Substitutions in a nanobody against a Clostridiaceae winged helix-turn-helix regulator

The surface covered by the nanobody, on a winged helix-turn-helix transcriptional regulator from a Clostridiaceae bacterium, consisted of helices and a loop near the C-terminus. It mixed hydrophobic side chains with several acidic ones.

Target sequence: MDRIELEKRADMIKAISHPDRLCIVFGLCRHQCNVGQIQNKLGLSQSGLSQHLAKLKAAGIIRGERNGKQICYHVVDGLARDVVELVFIGLDMTEEDCF

Starting nanobody: QVQLVESGGGSVQAGGSLRLSCAASGRTLSDSIVAWFRQAPGKERENVAVIDVKYAVTYYAESVKGRFTISRDNAKNTVYLQMNSLKPEDTAVYYCAAVERGRFGGRRPSNYAYWGQGTQVTVSS

Predicted starting complex, target first:
């Protein structure tokens, strides 16, 4: 039984169950090294952004890599990416609404 | 390069049906978001329907819901818009548009990277 995998997927869904984290995941699919732009657009404090990124990282949705003084984040969970993309189908939004 | 070619437009009496086709070349649509937009004279281009081709998940504008159906045929690399119970207010140039998954897509024309040339649909009373 894939109970462990089911629990991981439940944790992933919980991690994206927030409007800001939906936008962060979708924005990182395009702008991996510019989380500051996402922070400013969403009106997040530095600590607020850090908490969101930590939740996404702990759920295995994103991975950070240091690039000089910056950390570049990559979305590495293909199912999470697909779920987030489906959430946005039919919304009246642009990338500028998230970053 | 992706090229999109619409076909199936024409003139029809109110209450009639038409099926539009959006055939793609240069790249498969199977990993794309595809949408139909329309533009009537003097009006802004508006979204009619959206499909996530991979999962066949769809969205319809309220003005066409229940009358129009968007679908895909991956073997033909084609997306369709079946338009039933047509009304004169459906008269417009219809455009298909596409963008690869990982981008927004949705209802905003500015989210789409590739566009067809358009096909005229005219519905007379």
């Amino acid at each position: 039984m894939d109970r462990i995998e089911l629990e991981k997927r439940a944790d992933m869904i919980k991690a994206i169950s927030h409007p800001d984290r939906l936008c962060i995941v979708f924005g990182l699919c395009r702008h991996q090294c510019n989380v500051g732009q996402i922070q400013n657009k969403l009106g997040l404090s530095q600590s607020g952004l850090s908490q969101h990124l930590a939740k996404l990282k702990a759920a295995g949705i994103i991975r950070g890599e240091r690039n000089g003084k910056q950390i570049c984040y990559h979305v590495v969970d293909g199912l999470a990416r697909d779920v987030v993309e489906l959430v946005f189908i039919g919304l009246d939004m642009t990338e500028e609404d998230c970053f | 390069q992706v090229q999109l070619v619409e076909s199936g437009g024409g003139s029809v009496q109110a209450g009639g049906s038409l099926r539009l086709s959006c055939a793609a070349s240069g790249r498969t649509l199977s990993d794309s978001i595809v949408a139909w937009f329309r533009q009537a004279p003097g009006k802004e281009r508006e979204n009619v329907a959206v499909i996530d081709v991979k999962y066949a998940v769809t969205y319809y504008a309220e003005s066409v819901k229940g009358r129009f159906t968007i679908s895909r045929d991956n073997a033909k690399n084609t997306v369709y818009l079946q338009m039933n119970s047509l009304k004169p207010e459906d008269t417009a140039v219809y455009y298909c548009a596409a963008v690869e998954r990982g981008r927004f897509g949705g209802r905003r024309p500015s989210n789409y990277a590739y566009w067809g040339q358009g096909t005229q649909v005219t519905v007379s009373s």

All structures and changes in binding were predicted by computer, and none was measured at the bench. Each variant was made from the best nanobody so far, called the template. Residues are numbered sequentially along each chain, not by an antibody scheme.

1. Asp52→Asn/Phe104→Tyr altered a CDR2 residue resting on target Leu86 and a CDR3 ring lying among target Phe26, Phe88, Met93, Thr94, Glu95 and Cys98. Against the template, predicted binding was judged worse. No reliable pose emerged. A hydroxyl may have suited the ring's largely nonpolar surroundings poorly, but either substitution could have been responsible.

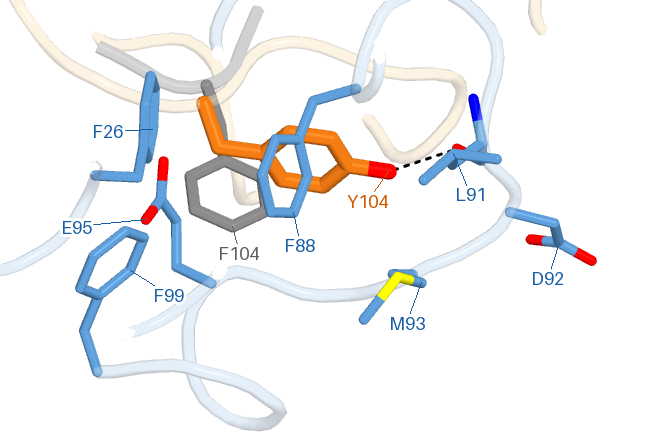
Phe104→Tyr, with the old side chain gray, the new one orange, and target residues including Phe26, Phe88 and Met93 blue. Each close-up shows one of several predicted models, with close polar atoms joined by dashes; some don't hold up in repeat predictions, and the text doesn't count them.

2. Ala56→Gly/Arg103→Ser changed a CDR2 residue without a steady partner and a CDR3 arginine close to the like-charged target Arg30. The nanobody was predicted to bind about as before. Ser103 only grazed target Phe26 and Arg30, and removing the apparent repulsion brought no evident gain.

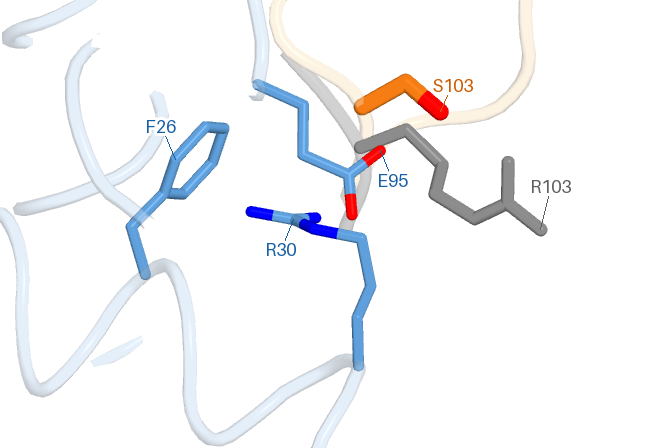
Arg103→Ser beside target Phe26, Arg30 and Glu95.

3. Asn111→Ser shortened a CDR3 side chain that hydrogen-bonded to the backbone of target Met93. Modelled binding was stronger, and this variant became the template. Ser111 made little contact, but binder Ile33 and Asp52 now met target Ile89, and binder Arg103 paired with target Glu95. Other contacts lapsed, including the salt bridge from binder Lys54 to target Asp82. The benefit probably came from a resettling of the wider interface.

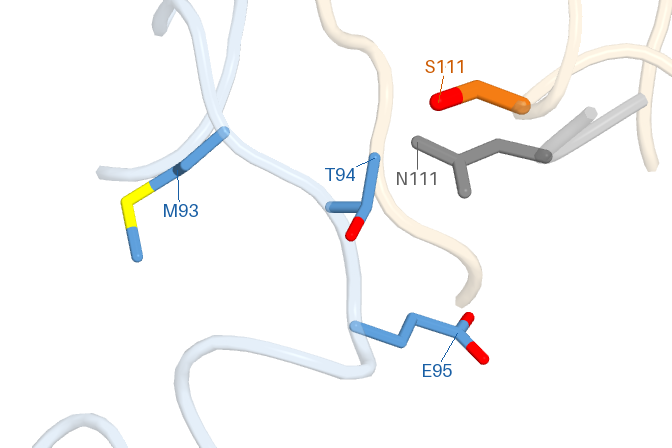
Asn111→Ser near target Met93, Thr94 and Glu95.

4. Phe104→Arg replaced the ring lying against target Phe26, Phe88 and Met93 with a charged chain. The complex was predicted to be far looser than the template's. It could not be modelled with confidence, plausibly because burying a charge among nonpolar groups is costly.

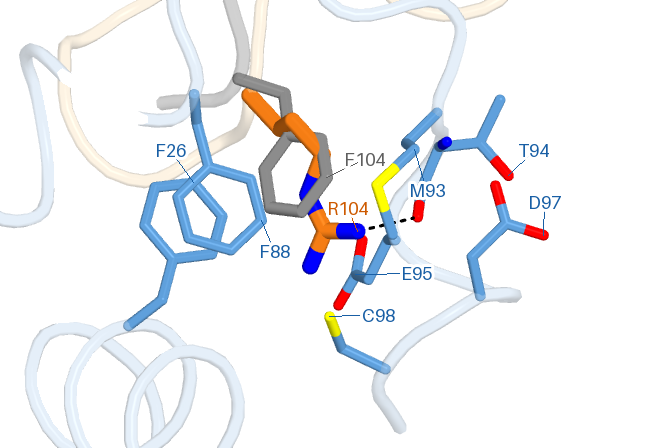
Phe104→Arg among target Phe26, Phe88, Met93 and Cys98.

5. Asp52→Glu/Phe104→Trp enlarged both the acid on target Leu86 and Ile89 and the ring on target Phe26 and Phe88. Computed binding was judged worse than the template's. Both residues kept their packing partners, and Trp104 hydrogen-bonded to the backbone of target Met93, but backbone bonds to target Glu95 and Gly90 disappeared. The larger ring may have displaced CDR3, although its effect was not isolated.

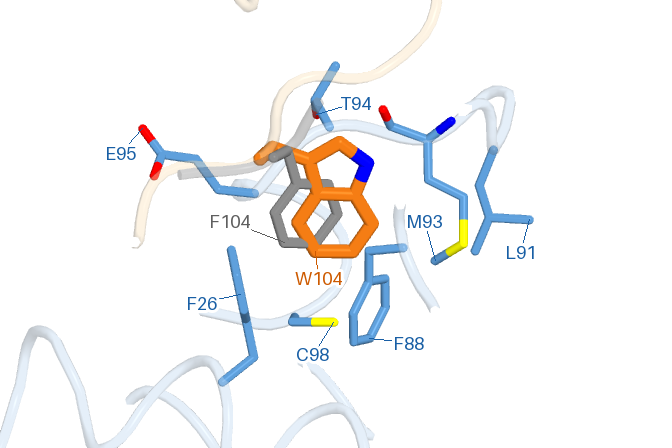
Phe104→Trp with target Phe26, Phe88, Met93 and Glu95.

6. Val99→Ala/Phe104→Tyr trimmed a CDR3 residue with no lasting target contact and added a hydroxyl to the ring beside target Phe26 and Phe88. The nanobody was expected to bind far less readily, and no dependable pose was found. Tyrosine, shared with variant 1, was the likelier cause, though Val99 might have supported the loop.

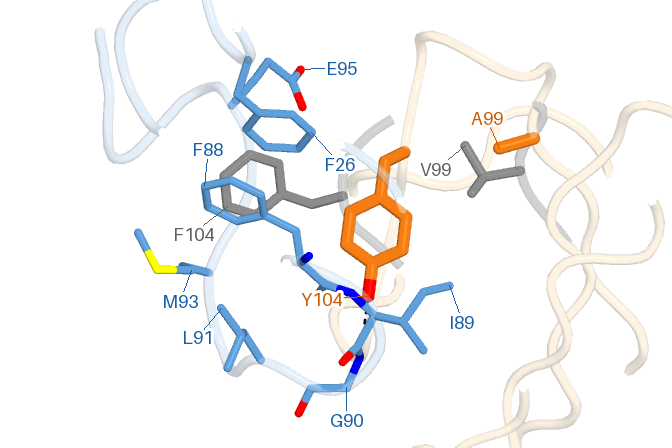
Val99→Ala/Phe104→Tyr with target Phe26, Phe88, Ile89 and Met93.

7. Phe104→Asn put a small amide where the ring had met target Phe26, Phe88 and Met93. Predicted binding was far weaker than the template's, with no trustworthy placement. Since asparagine is neutral, losing the hydrophobic ring seemed damaging even without an added charge.

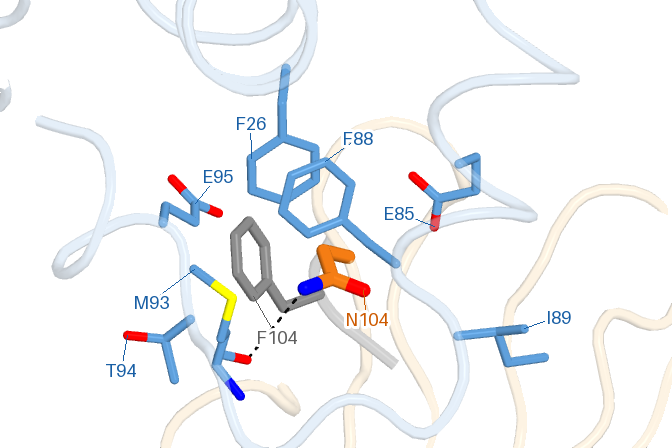
Phe104→Asn amid target Phe26, Glu85, Phe88 and Met93.

8. Asp52→Glu/Tyr59→Leu changed two CDR2 residues, the first touching target Leu86 and Ile89, the second target Gly90. The computed complex was much looser, and its geometry uncertain. A flat ring can lie closely over glycine, which leucine may have failed to do, but the two substitutions were not separated.

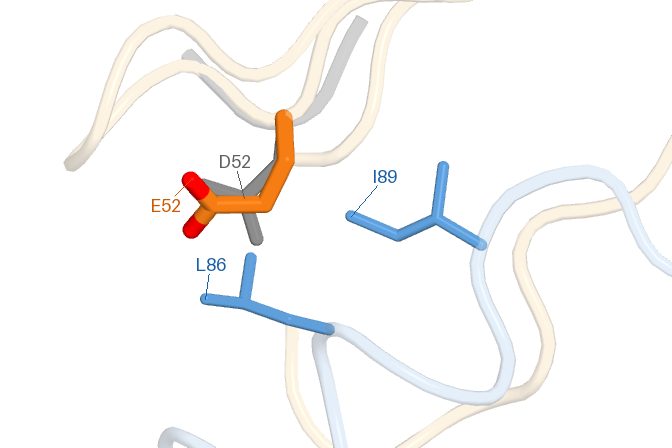
Asp52→Glu beside target Leu86 and Ile89.

9. Asp52→Leu made the residue on target Leu86 and Ile89 hydrophobic. Predicted binding was judged equivalent, and the template was retained. Leu52 kept both partners and reached target Glu85, while binder Tyr55 lost its packing against target Asp82 and Leu86. Gains and losses may have cancelled.

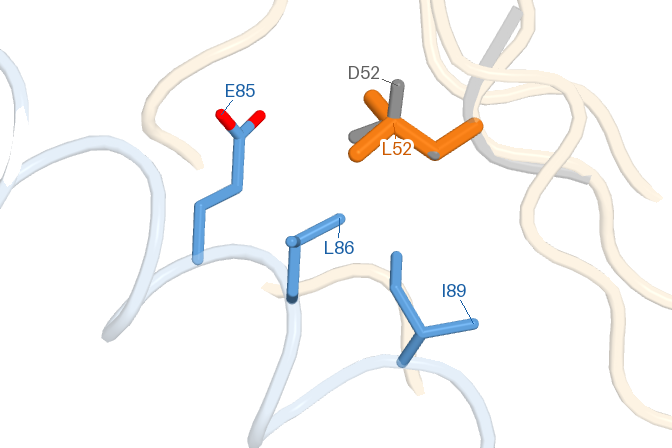
Asp52→Leu with target Glu85, Leu86 and Ile89.

10. Gly102→Glu added an acid where CDR3 skimmed target Phe26, Arg30 and Glu85. The nanobody was predicted to bind much less readily and could not be placed reliably. Crowding, repulsion from target Glu85 and loss of glycine's backbone freedom were all plausible causes.

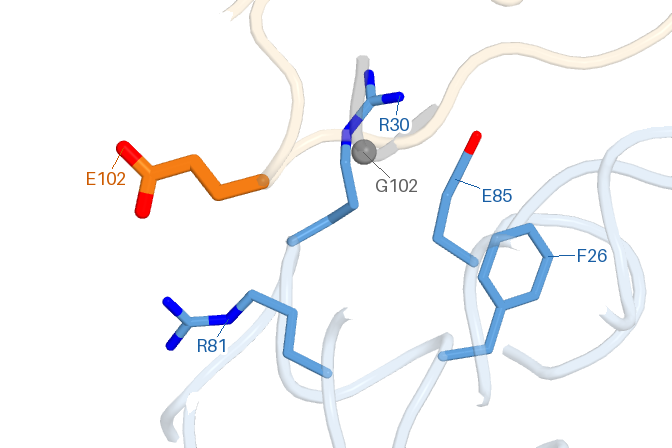
Gly102→Glu near target Phe26, Arg30, Arg81 and Glu85.

11. Gly102→His/Arg103→Thr replaced the same glycine and the arginine that lay against target Arg30 and paired with target Glu95. Modelled binding was weaker than the template's. His102 reached target Arg81, but Thr103 made only glancing contacts, and binder Gly105 lost its backbone bond to target Gly90. The missing salt bridge or an altered loop shape could have been responsible.

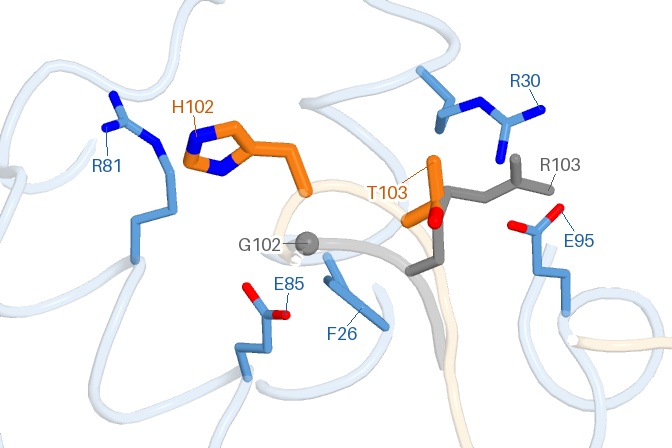
Gly102→His/Arg103→Thr with target Arg30, Arg81, Glu85 and Glu95.

12. Asp52→Glu/Ser111→Leu lengthened the acid on target Leu86 and Ile89 and enlarged a serine that scarcely reached target Met93 and Thr94. The complex was predicted to be tighter, and both substitutions entered the template. Glu52 kept its partners, and Leu111 rested on target Thr94. Binder Gly102 and Arg103 gained backbone hydrogen bonds to target Glu85 and Arg30, respectively, while salt bridges to target Glu85 and Glu95 lapsed. CDR3 had apparently shifted, though neither substitution could be credited alone.

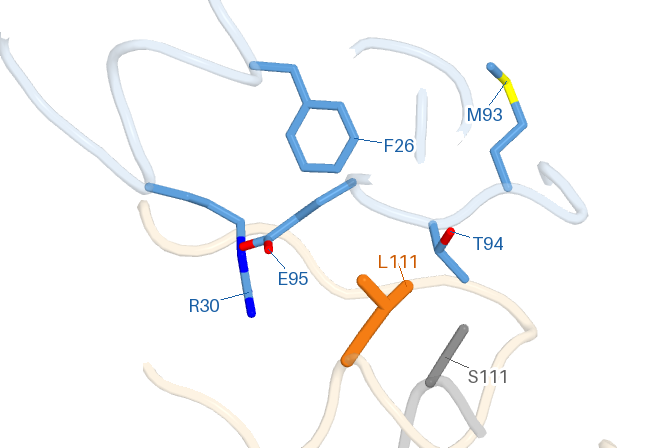
Ser111→Leu near target Arg30, Met93 and Thr94.

13. Arg101→Lys/Gly105→Met altered a CDR3 arginine salt-bridged to target Asp82 and a glycine brushing target Glu85 and Phe88. Against the template, computed binding was judged far worse, and no clear pose emerged. Lysine preserved the charge, so methionine's bulk seemed the likelier cause, although it was not tried alone.

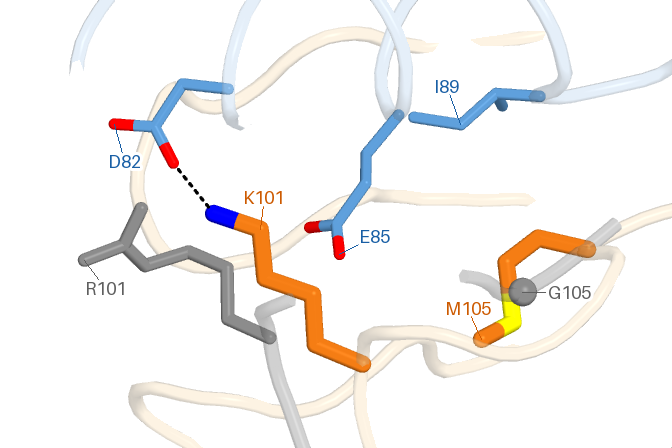
Arg101→Lys/Gly105→Met with target Asp82, Glu85 and Ile89.

14. Phe104→Lys/Gly106→Asn replaced the ring, by now seated against target Phe26, Cys29, Val84, Glu85 and Phe88, and a glycine lightly touching target Phe88, Ile89 and Leu91. The nanobody was expected to bind far less readily, and its position was unresolved. Loss of the ring could have sufficed, as in variants 4 and 7, leaving the role of Asn106 unknown.

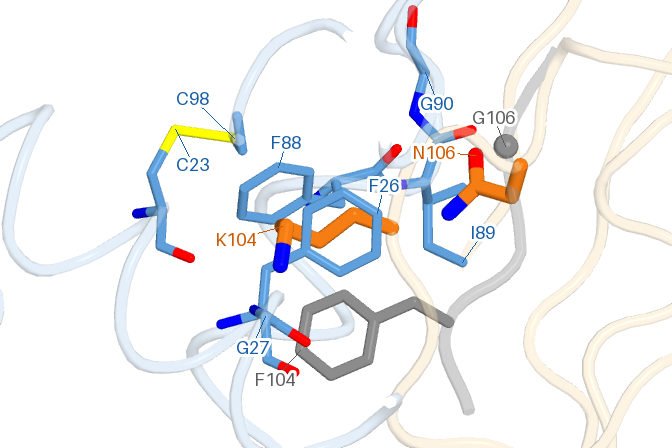
Phe104→Lys/Gly106→Asn laid onto the template's pose, with target Phe26, Phe88 and Ile89.

15. Arg101→Ser/Ser110→Arg removed the arginine paired with target Asp82 and introduced one where CDR3 just reached target Arg30 and Thr94. Predicted binding was stronger, and the variant became the template. Ser101 only brushed target Glu85, whereas Arg110 packed against target Thr94 and hydrogen-bonded to it. The salt bridge was evidently dispensable, and the new contact may have helped, although either substitution could have produced the gain.

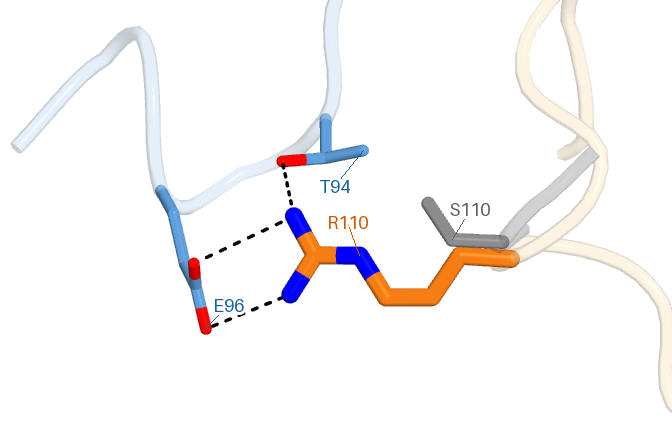
Ser110→Arg beside target Thr94 and Glu96.

16. Arg108→Lys changed a CDR3 residue that lay along target Asp92, Met93 and Thr94, bonded to the Asp92 backbone and formed salt bridges with target Asp92 and Asp97. The modelled complex was far looser. Lys108 retained the packing and the Asp92 salt bridge but lost the backbone bond and the link to Asp97. Arginine's broad guanidinium group probably engaged more partners at once than lysine's amine could.

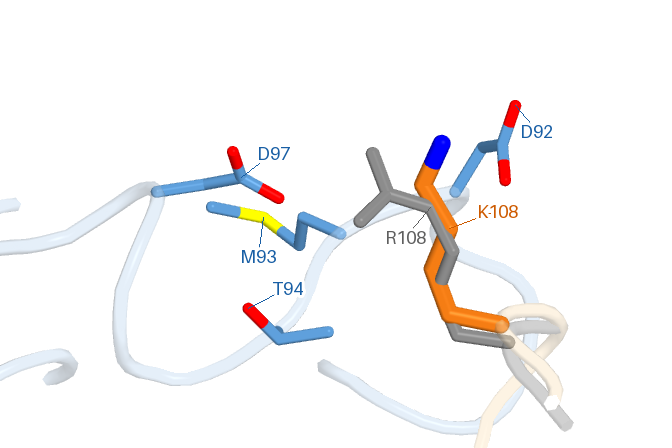
Arg108→Lys with target Asp92, Met93, Thr94 and Asp97.

17. Arg103→Asn removed a positive charge near target Arg30, at a residue linked to it by a backbone hydrogen bond. Predicted binding was judged worse than the template's. Asn103 packed against target Arg30 without that bond, a loss that may have outweighed any relief of repulsion. Serine had been tolerated in variant 2, before the bond formed.

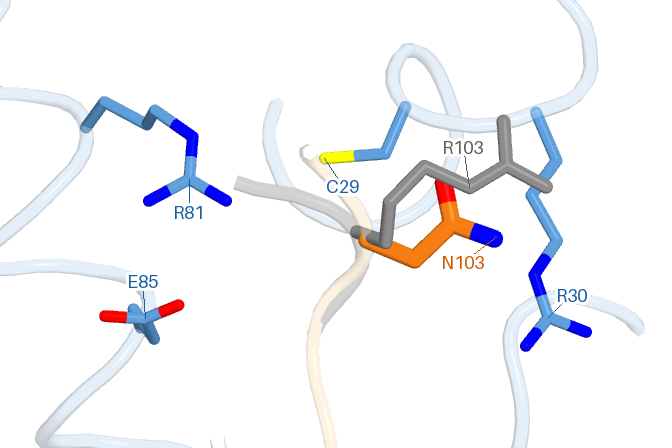
Arg103→Asn near target Cys29, Arg30, Arg81 and Glu85.

18. Ile33→Asp/Gly102→His changed a CDR1 residue resting on target Glu85 and Ile89 and the glycine whose backbone bonded to that glutamate. The nanobody was predicted to bind much less readily, with no credible pose. Aspartate probably sacrificed nonpolar packing and repelled target Glu85, while histidine may have distorted CDR3, but their shares were unknown.

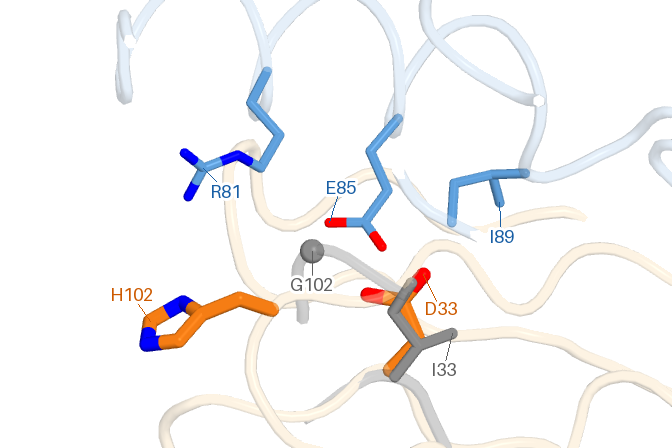
Ile33→Asp/Gly102→His laid onto the template's pose, with target Arg81, Glu85 and Ile89.

The best design was variant 15, which carried Asp52→Glu/Arg101→Ser/Ser110→Arg/Asn111→Leu relative to the start. Its predicted binding was far better than the starting nanobody's, and its interface was modelled with moderate confidence.

Final sequence: QVQLVESGGGSVQAGGSLRLSCAASGRTLSDSIVAWFRQAPGKERENVAVIEVKYAVTYYAESVKGRFTISRDNAKNTVYLQMNSLKPEDTAVYYCAAVESGRFGGRRPRLYAYWGQGTQVTVSS

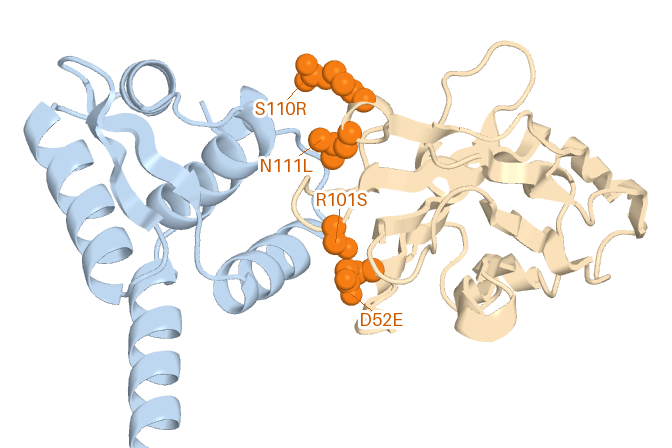
The final complex, with the target pale blue, the nanobody pale orange and side chains differing from the start as orange spheres.

Overall, the predictions favored phenylalanine at binder position 104, against target Phe26 and Phe88, and arginine at 108, engaging target Asp92 and Asp97. They also favored glycine at 102 and, in the final arrangement, arginine at 103. Binder Arg110 and Leu111, each introduced alongside another substitution, covered target Thr94, while binder Arg107, never varied, followed the target loop from Gly90 to Asp92. Binder Ile33, Val50, Tyr55, Val57 and Tyr59 supplied nonpolar and aromatic packing around target Leu86, Ile89 and Gly90. Binder position 52 accepted an acid or leucine, and 101 did not need a charge.

The predictions disfavored every variant that replaced binder Phe104, even with another aromatic, as well as lysine at 108 and the bulky residues tried at 102. On the less certain evidence of paired substitutions, they also argued against an acid at binder position 33, leucine at 59, and larger residues in place of the glycines at 105 and 106.